The target is a bacterial macro domain-containing protein.

Target sequence: MHIEKLEPGEVFVFGANATGAHGAGAARTAYEKFGAVWGQGNGLQGQSYGIDTMSGREVMAREVDVFLDFARQHPELTFLVTPIGCGIAGYTPAEVAPLFGDVPENVVLPEQFTEVLGD

Starting binder sequence: QLSDEELFKLFFDEKGNYTPDGFDAKKATRAEMIQVFNFADSEGLTDEQRKALYDAIDEWLDKN

Co-folded model of the target and the binder:
Amino acid sequence: MHIEKLEPGEVFVFGANATGAHGAGAARTAYEKFGAVWGQGNGLQGQSYGIDTMSGREVMAREVDVFLDFARQHPELTFLVTPIGCGIAGYTPAEVAPLFGDVPENVVLPEQFTEVLGD
Amino acid sequence: QLSDEELFKLFFDEKGNYTPDGFDAKKATRAEMIQVFNFADSEGLTDEQRKALYDAIDEWLDKN
């Protein structure tokens, strides 16, 4: 899925780093278009949500769990997940998709992850 | 692994202007691009210099 614009209530979920340097990839899109805050790593930022994929697998797994809990608390929002961790962080979809094993209805996974999970 | 001074000379001339002749993003390894990304976040660069480095990272991501 290529996300060029958002409707109200949609949130662009992107792979972030701990320092909030949103200079490239999906983070740059979030910064330029969807209200991500330079200097803020994880969490809700405008119409975007950052998941730290650059601080190791264990941190990434915890950040995904935090994200999923956040999404469950906000059923009025729709979260559009990019293939987080699969850019400069260097993970494969096979490594990341299993972290999204129990997603609420308001979380939309990218095709790269749904293909791994078998729909 | 390159130092910040070596990275600066790869991308910028002695006046600080971006010099595209010094780097080929297509041939960079992921480890090299992580160094460029960390260098782009350093404090000694102008906004224009940072943008040039981030553009180079995006070109690499498009190819990899």

All structures here are predicted, and every effect on binding is judged from those models rather than measured.

## Variant 1: Y54L

Y54L is predicted to impair binding relative to the starting design, which remains the baseline. Y54, on the binder's third helix, lies against the target's G23 and W38, and with leucine there the complex cannot be modelled with confidence. A flat ring probably covers the exposed glycine backbone and neighbouring tryptophan better than a shorter, branched side chain.

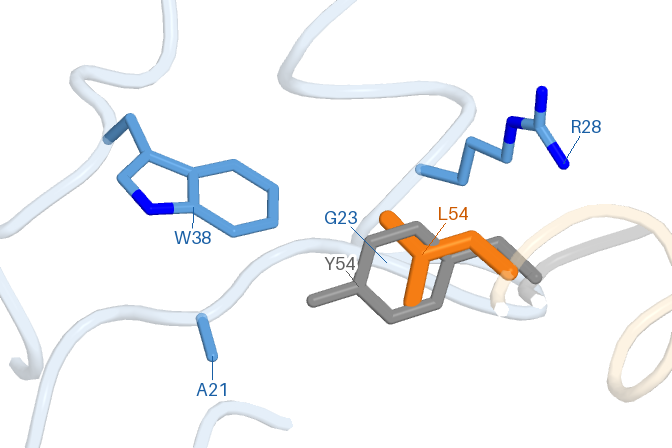
Y54L near the target's G23 and W38, with the old side chain in gray, the new one in orange and target residues in blue. The close-ups each come from a single predicted structure, whose polar contacts are dashed; the description keeps to bonds found in a majority of the models.

## Variant 2: Y54Q and L61D

Y54Q with L61D scores below the baseline and is dropped. Glutamine removes the ring from the target's G23 and W38, while aspartate puts a charge where leucine touched the target's G87 and I88. No reliable binding mode emerges, and either loss of nonpolar contact could be responsible.

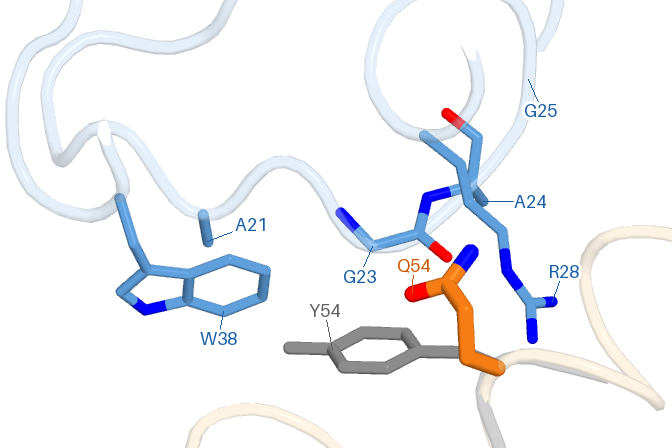
Y54Q near the target's G23 and W38, with the variant laid onto the earlier design's pose.

## Variant 3: D41I and L61P

Combining D41I and L61P is predicted to diminish binding. In the baseline, D41 on the second helix hydrogen-bonds to the target's T19 and rests against A21. Isoleucine cannot make that bond, and proline may distort the end of the third helix. The variant's placement is too uncertain to separate these effects.

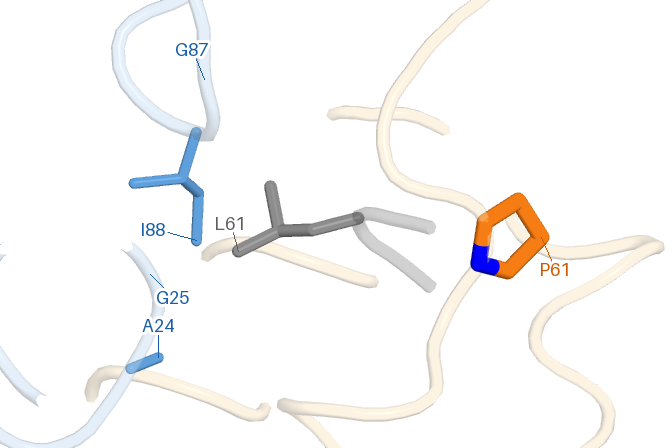
L61P near the target's G87 and I88, with the variant superimposed on the earlier design's pose.

## Variant 4: D41M and Y54F

The variant carrying D41M and Y54F ranks lower than the baseline. Methionine gives up the carboxylate that bonds to the target's T19, and phenylalanine keeps the ring beside G23 and W38 but lacks the hydroxyl. With no dependable model of the complex, this pair alone cannot show which change matters.

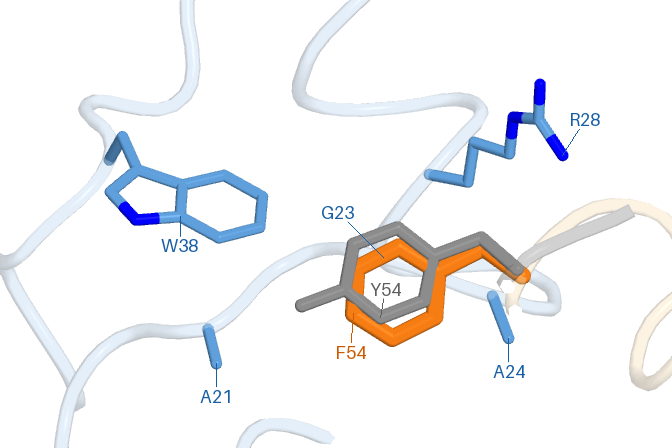
Y54F beside the target's G23 and W38.

## Variant 5: Y54F and L61A

Pairing Y54F with L61A is expected to give a weaker binder. Besides removing the tyrosine hydroxyl, it trims away most of the side chain that reaches the target's G87 and I88. Lost packing is a plausible cause, but the binder's position is unresolved and the two substitutions are confounded.

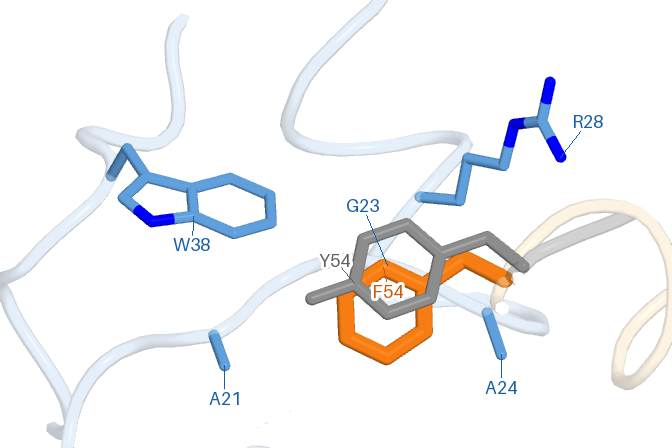
Y54F with the target's A21, G23, A24, R28 and W38.

## Variant 6: R30I and D55S

R30I together with D55S is predicted to impair binding. The binder's R30 lies against the target's G90, and its D55 forms a salt bridge with the target's R28. Isoleucine has less reach than arginine and serine has no charge, so both contacts may suffer, though the model is too uncertain to confirm this.

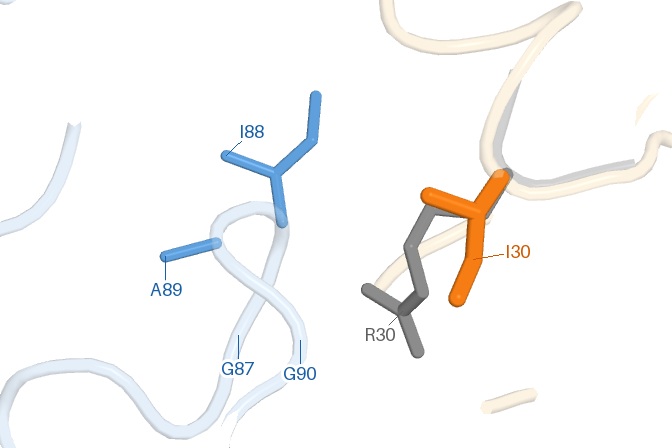
R30I near the target's G87 to G90, with the variant placed on the earlier design's pose.

## Variant 7: D55Q and L61Y

With D55Q and L61Y, the design scores below the baseline, which is still the starting sequence. Glutamine removes the charge that pairs with the target's R28, and tyrosine may be too bulky for leucine's place against G87 and I88. There is no trustworthy structure to test either idea.

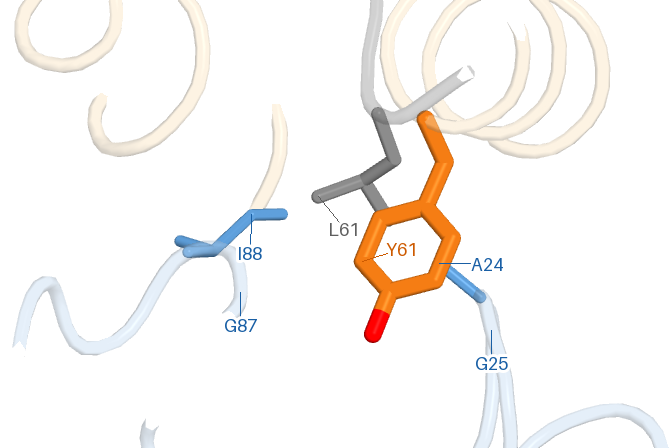
L61Y near the target's G87 and I88.

## Variant 8: Y54F

On its own, Y54F is predicted to improve binding, and it becomes the baseline. Phenylalanine meets the target's G23 and W38 just as tyrosine did, so the contacts do not explain the gain. Perhaps the hydroxyl was partly buried without a good partner. The result also points to D41M and L61A as the liabilities in variants 4 and 5.

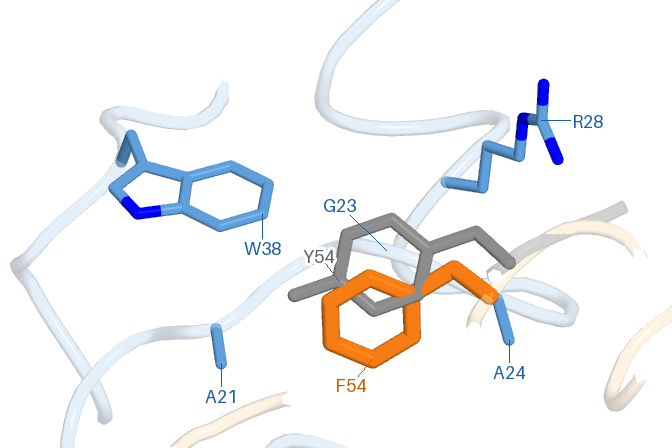
Y54F against the target's G23 and W38.

## Variant 9: I34K and K51F

I34K plus K51F is predicted to boost binding, and both are carried forward. The binder's K51 sat close to the target's R28, a like charge, whereas F51 packs against R28 and W38. K34 keeps isoleucine's contact with the target's I88 and also reaches its M54, presumably using lysine's long hydrocarbon stem.

Elsewhere, the binder's F37 gains contact with the target's A24, and its I57 with I88. Relieved repulsion and broader packing could both contribute, so neither substitution takes sole credit.

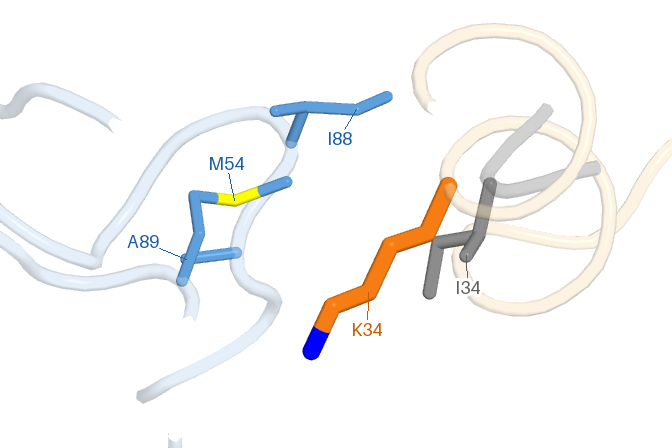
I34K beside the target's M54, I88 and A89.

## Variant 10: F51W and D55Q

F51W with D55Q scores about level with the baseline and is not kept. Tryptophan retains the contacts with the target's R28 and W38 and extends to G23 and Y31. Glutamine, however, only grazes R28 where aspartate made a salt bridge, and the binder's F37 leaves the target's A24. The gains and losses may cancel.

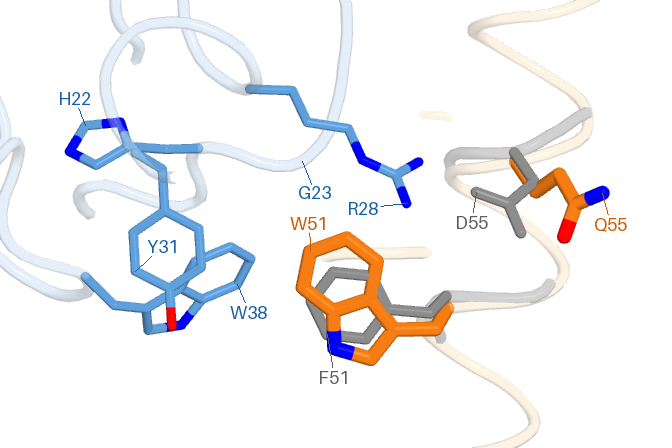
F51W and D55Q near the target's G23, R28, Y31 and W38.

## Variant 11: F37E and D41Y

F37E and D41Y together rank far lower than the baseline. There, the binder's F37 nestles among the target's N17, A24, M54 and I88, while D41 hydrogen-bonds to N17 and T19. The variant has no convincing placement, plausibly because it puts a charge in a largely nonpolar patch and a bulky ring at a compact polar contact.

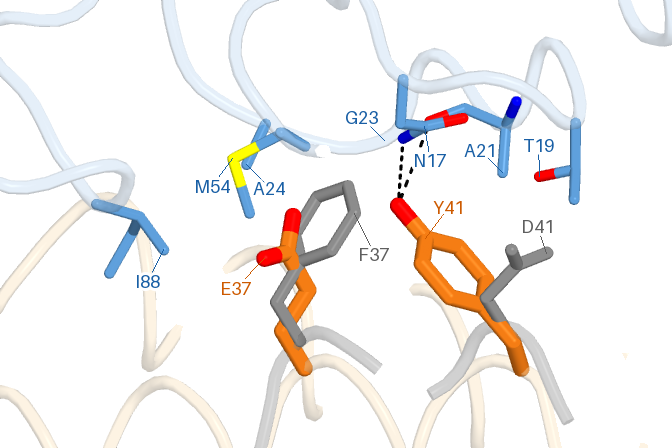
F37E and D41Y near the target's N17, T19, A24, M54 and I88.

## Variant 12: D47K and D58N

The D47K and D58N variant is expected to be a stronger binder and becomes the baseline. D58 touched the target's A24, hydrogen-bonded to the G25 backbone and formed a salt bridge with R28. N58 gives up the salt bridge, keeps the other contacts and adds a bond to the G23 backbone, while the binder's I57 loses touch with A24.

An amide can donate as well as accept hydrogen bonds, which may suit this glycine-rich loop. Binder position 47 has no lasting target contact in either form, but an indirect effect of its charge reversal cannot be excluded.

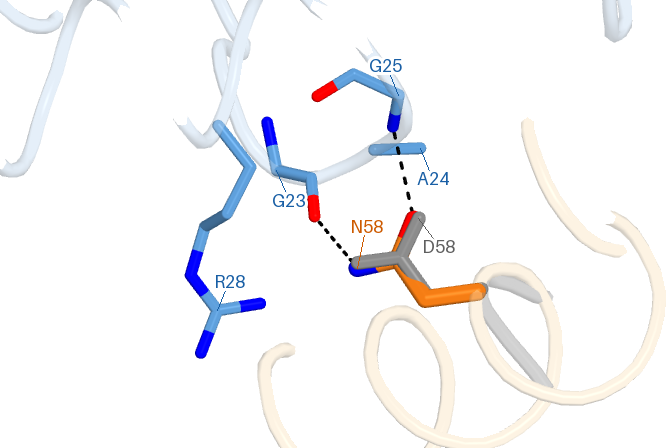
D58N beside the target's G23, A24, G25 and R28.

## Variant 13: D41S

D41S is predicted to diminish binding and is set aside. Serine loses the hydrogen bonds to the target's N17 and T19 and only brushes T19 and A21, suggesting that a small polar group cannot replace the carboxylate. The binder's R50 picks up contact with the target's W38, but its I57 slips off I88.

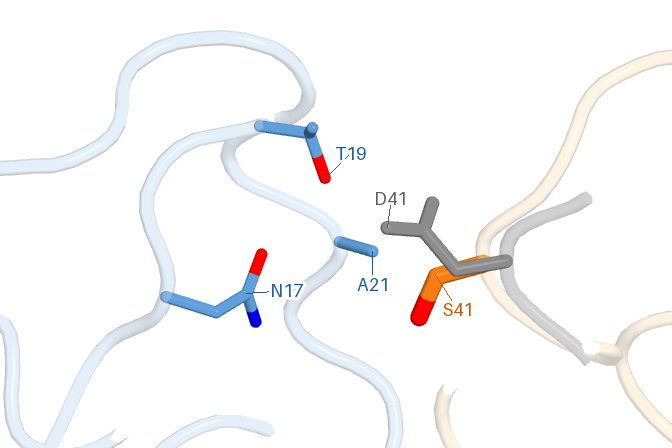
D41S near the target's N17, T19 and A21.

## Variant 14: R30V and F54Q

R30V combined with F54Q scores far below the baseline. Valine cannot reproduce the hydrogen bond that R30 now makes to the target's G87 backbone, and glutamine removes the ring from G23 and W38. The complex is poorly defined, and either change could account for the fall.

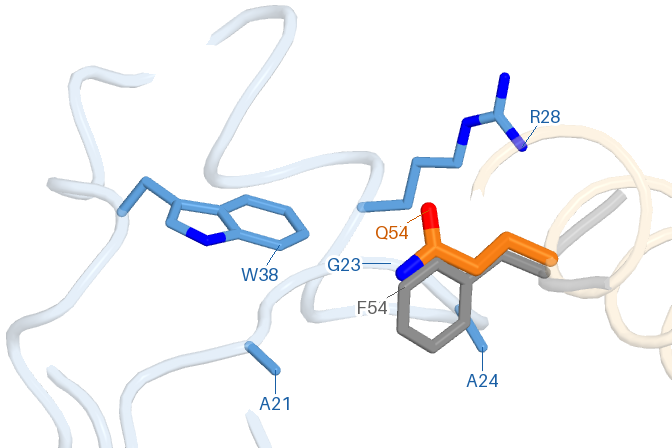
F54Q near the target's G23 and W38.

## Variant 15: F37Y and I57V

F37Y and I57V leave predicted binding essentially unchanged, so the baseline stands. Y37 still packs against the target's A24, M54 and I88 and now hydrogen-bonds to N17, but the binder's D41 loses its own bond to N17, which looks like an even trade. V57 still reaches I88. Added packing of D41 on the target's T19, and of F51 on its Y31, brings no net gain.

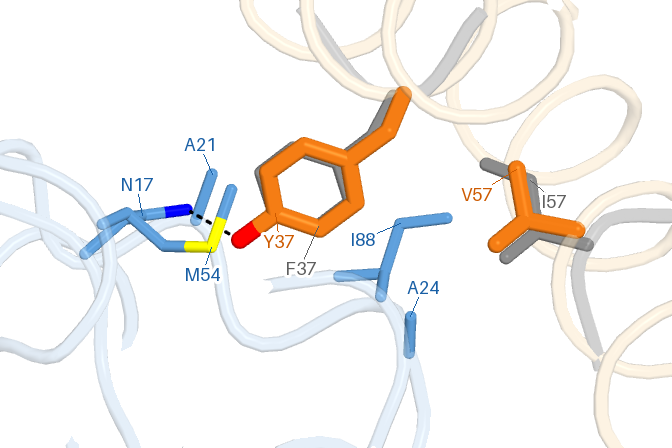
F37Y and I57V near the target's N17, A24, M54 and I88.

## Variant 16: F51K and N58D

Restoring two starting residues with F51K and N58D is predicted to impair binding severely. K51 again sits near the like charge of the target's R28, and the ring's packing on R28 and W38 is gone. D58 regains its salt bridge with R28 but loses the G23 backbone bond.

The binder's F37 leaves the target's A24, while I57 gains contact with A24 and W60 with I88. The drop suggests that F51, N58 or both are important, without separating them.

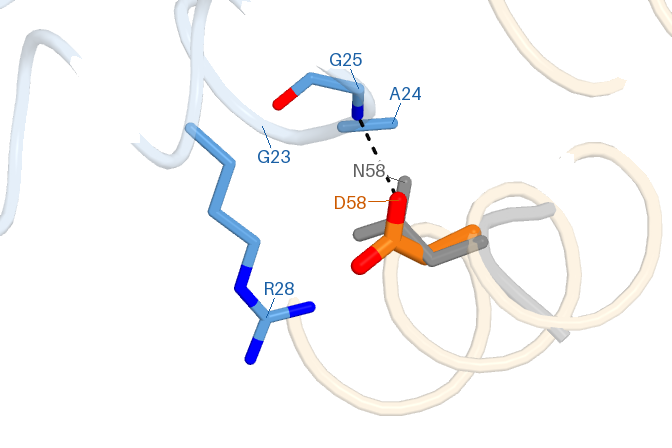
N58D beside the target's G23, A24, G25 and R28.

## Variant 17: N58A and L61Y

N58A with L61Y is expected to make a much weaker binder. Alanine has no side-chain group to bond with the backbone of the target's G23 and G25, and tyrosine may crowd G87 and I88. Both explanations are tentative, since the binder finds no well-supported position.

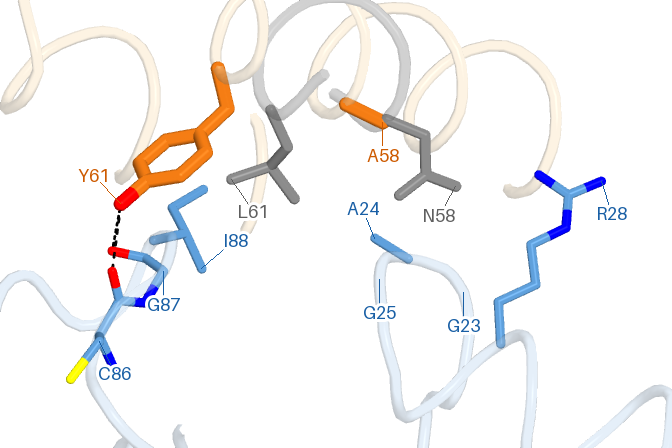
L61Y and N58A near the target's G23, G25, G87 and I88.

## Variant 18: N38S and F54A

The N38S and F54A variant ranks far lower than the baseline, and its binding mode is uncertain. The binder's N38 only skims the target's M54, whereas its F54 covers the target's G23 and W38. Loss of the ring seems the likelier cause, although this pair does not isolate it.

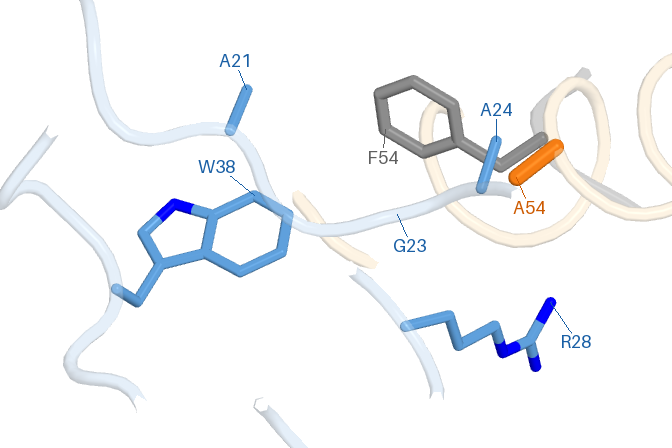
F54A near the target's G23 and W38.

## Variant 19: D41L

D41L is predicted to diminish binding sharply. Leucine is close to aspartate in shape but cannot hydrogen-bond through its side chain, and it makes only glancing contact with the target's N17, T19 and A21. A new contact between the binder's W60 and the target's I88 does not compensate. As with serine, the missing hydrogen bonds are the likely cause.

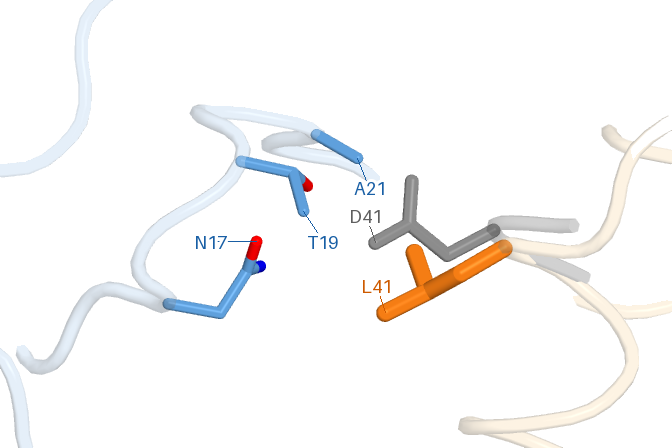
D41L beside the target's N17, T19 and A21.

## Final design

The best design is variant 12, which carries I34K, D47K, K51F, Y54F and D58N. It ranks far higher than the start, and its interface is predicted with confidence.

Final binder sequence: QLSDEELFKLFFDEKGNYTPDGFDAKKATRAEMKQVFNFADSEGLTKEQRFALFDAINEWLDKN

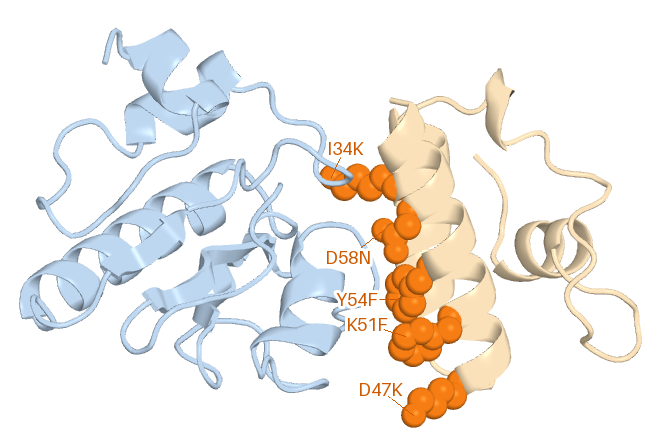
The final complex, with the target in pale blue, the binder in pale orange and side chains that differ from the start as orange spheres.

## What the target favors

The predictions favor a binder whose second and third helices lay nonpolar side chains over the target's glycine-rich loops, supported by well-placed hydrogen bonds. Single substitutions give the clearest evidence. Binder position 41 prefers aspartate, bonding to the target's N17 and T19, over serine or leucine. Position 54 prefers phenylalanine against G23 and W38, ahead of tyrosine and then leucine. Leucine at 61, against G87 and I88, also outperforms alanine.

The other preferences rest on paired changes. The models favor an aromatic ring at 37 among the target's N17, A24, M54 and I88, another at 51 against R28 and W38, and asparagine at 58 for the G23 and G25 backbone. Around the target's G87 to G90 loop, the best design uses long side chains at 30 and 34 and a branched nonpolar one at 57. D55 pairs with the target's R28, although a variant with Q55 and W51 does about as well.

The predictions argue against nonpolar residues at 41, a positive charge at 51, removing the rings at 37 or 54, and replacing L61. Extra contacts alone do not ensure a better predicted binder, especially when existing ones are lost in exchange.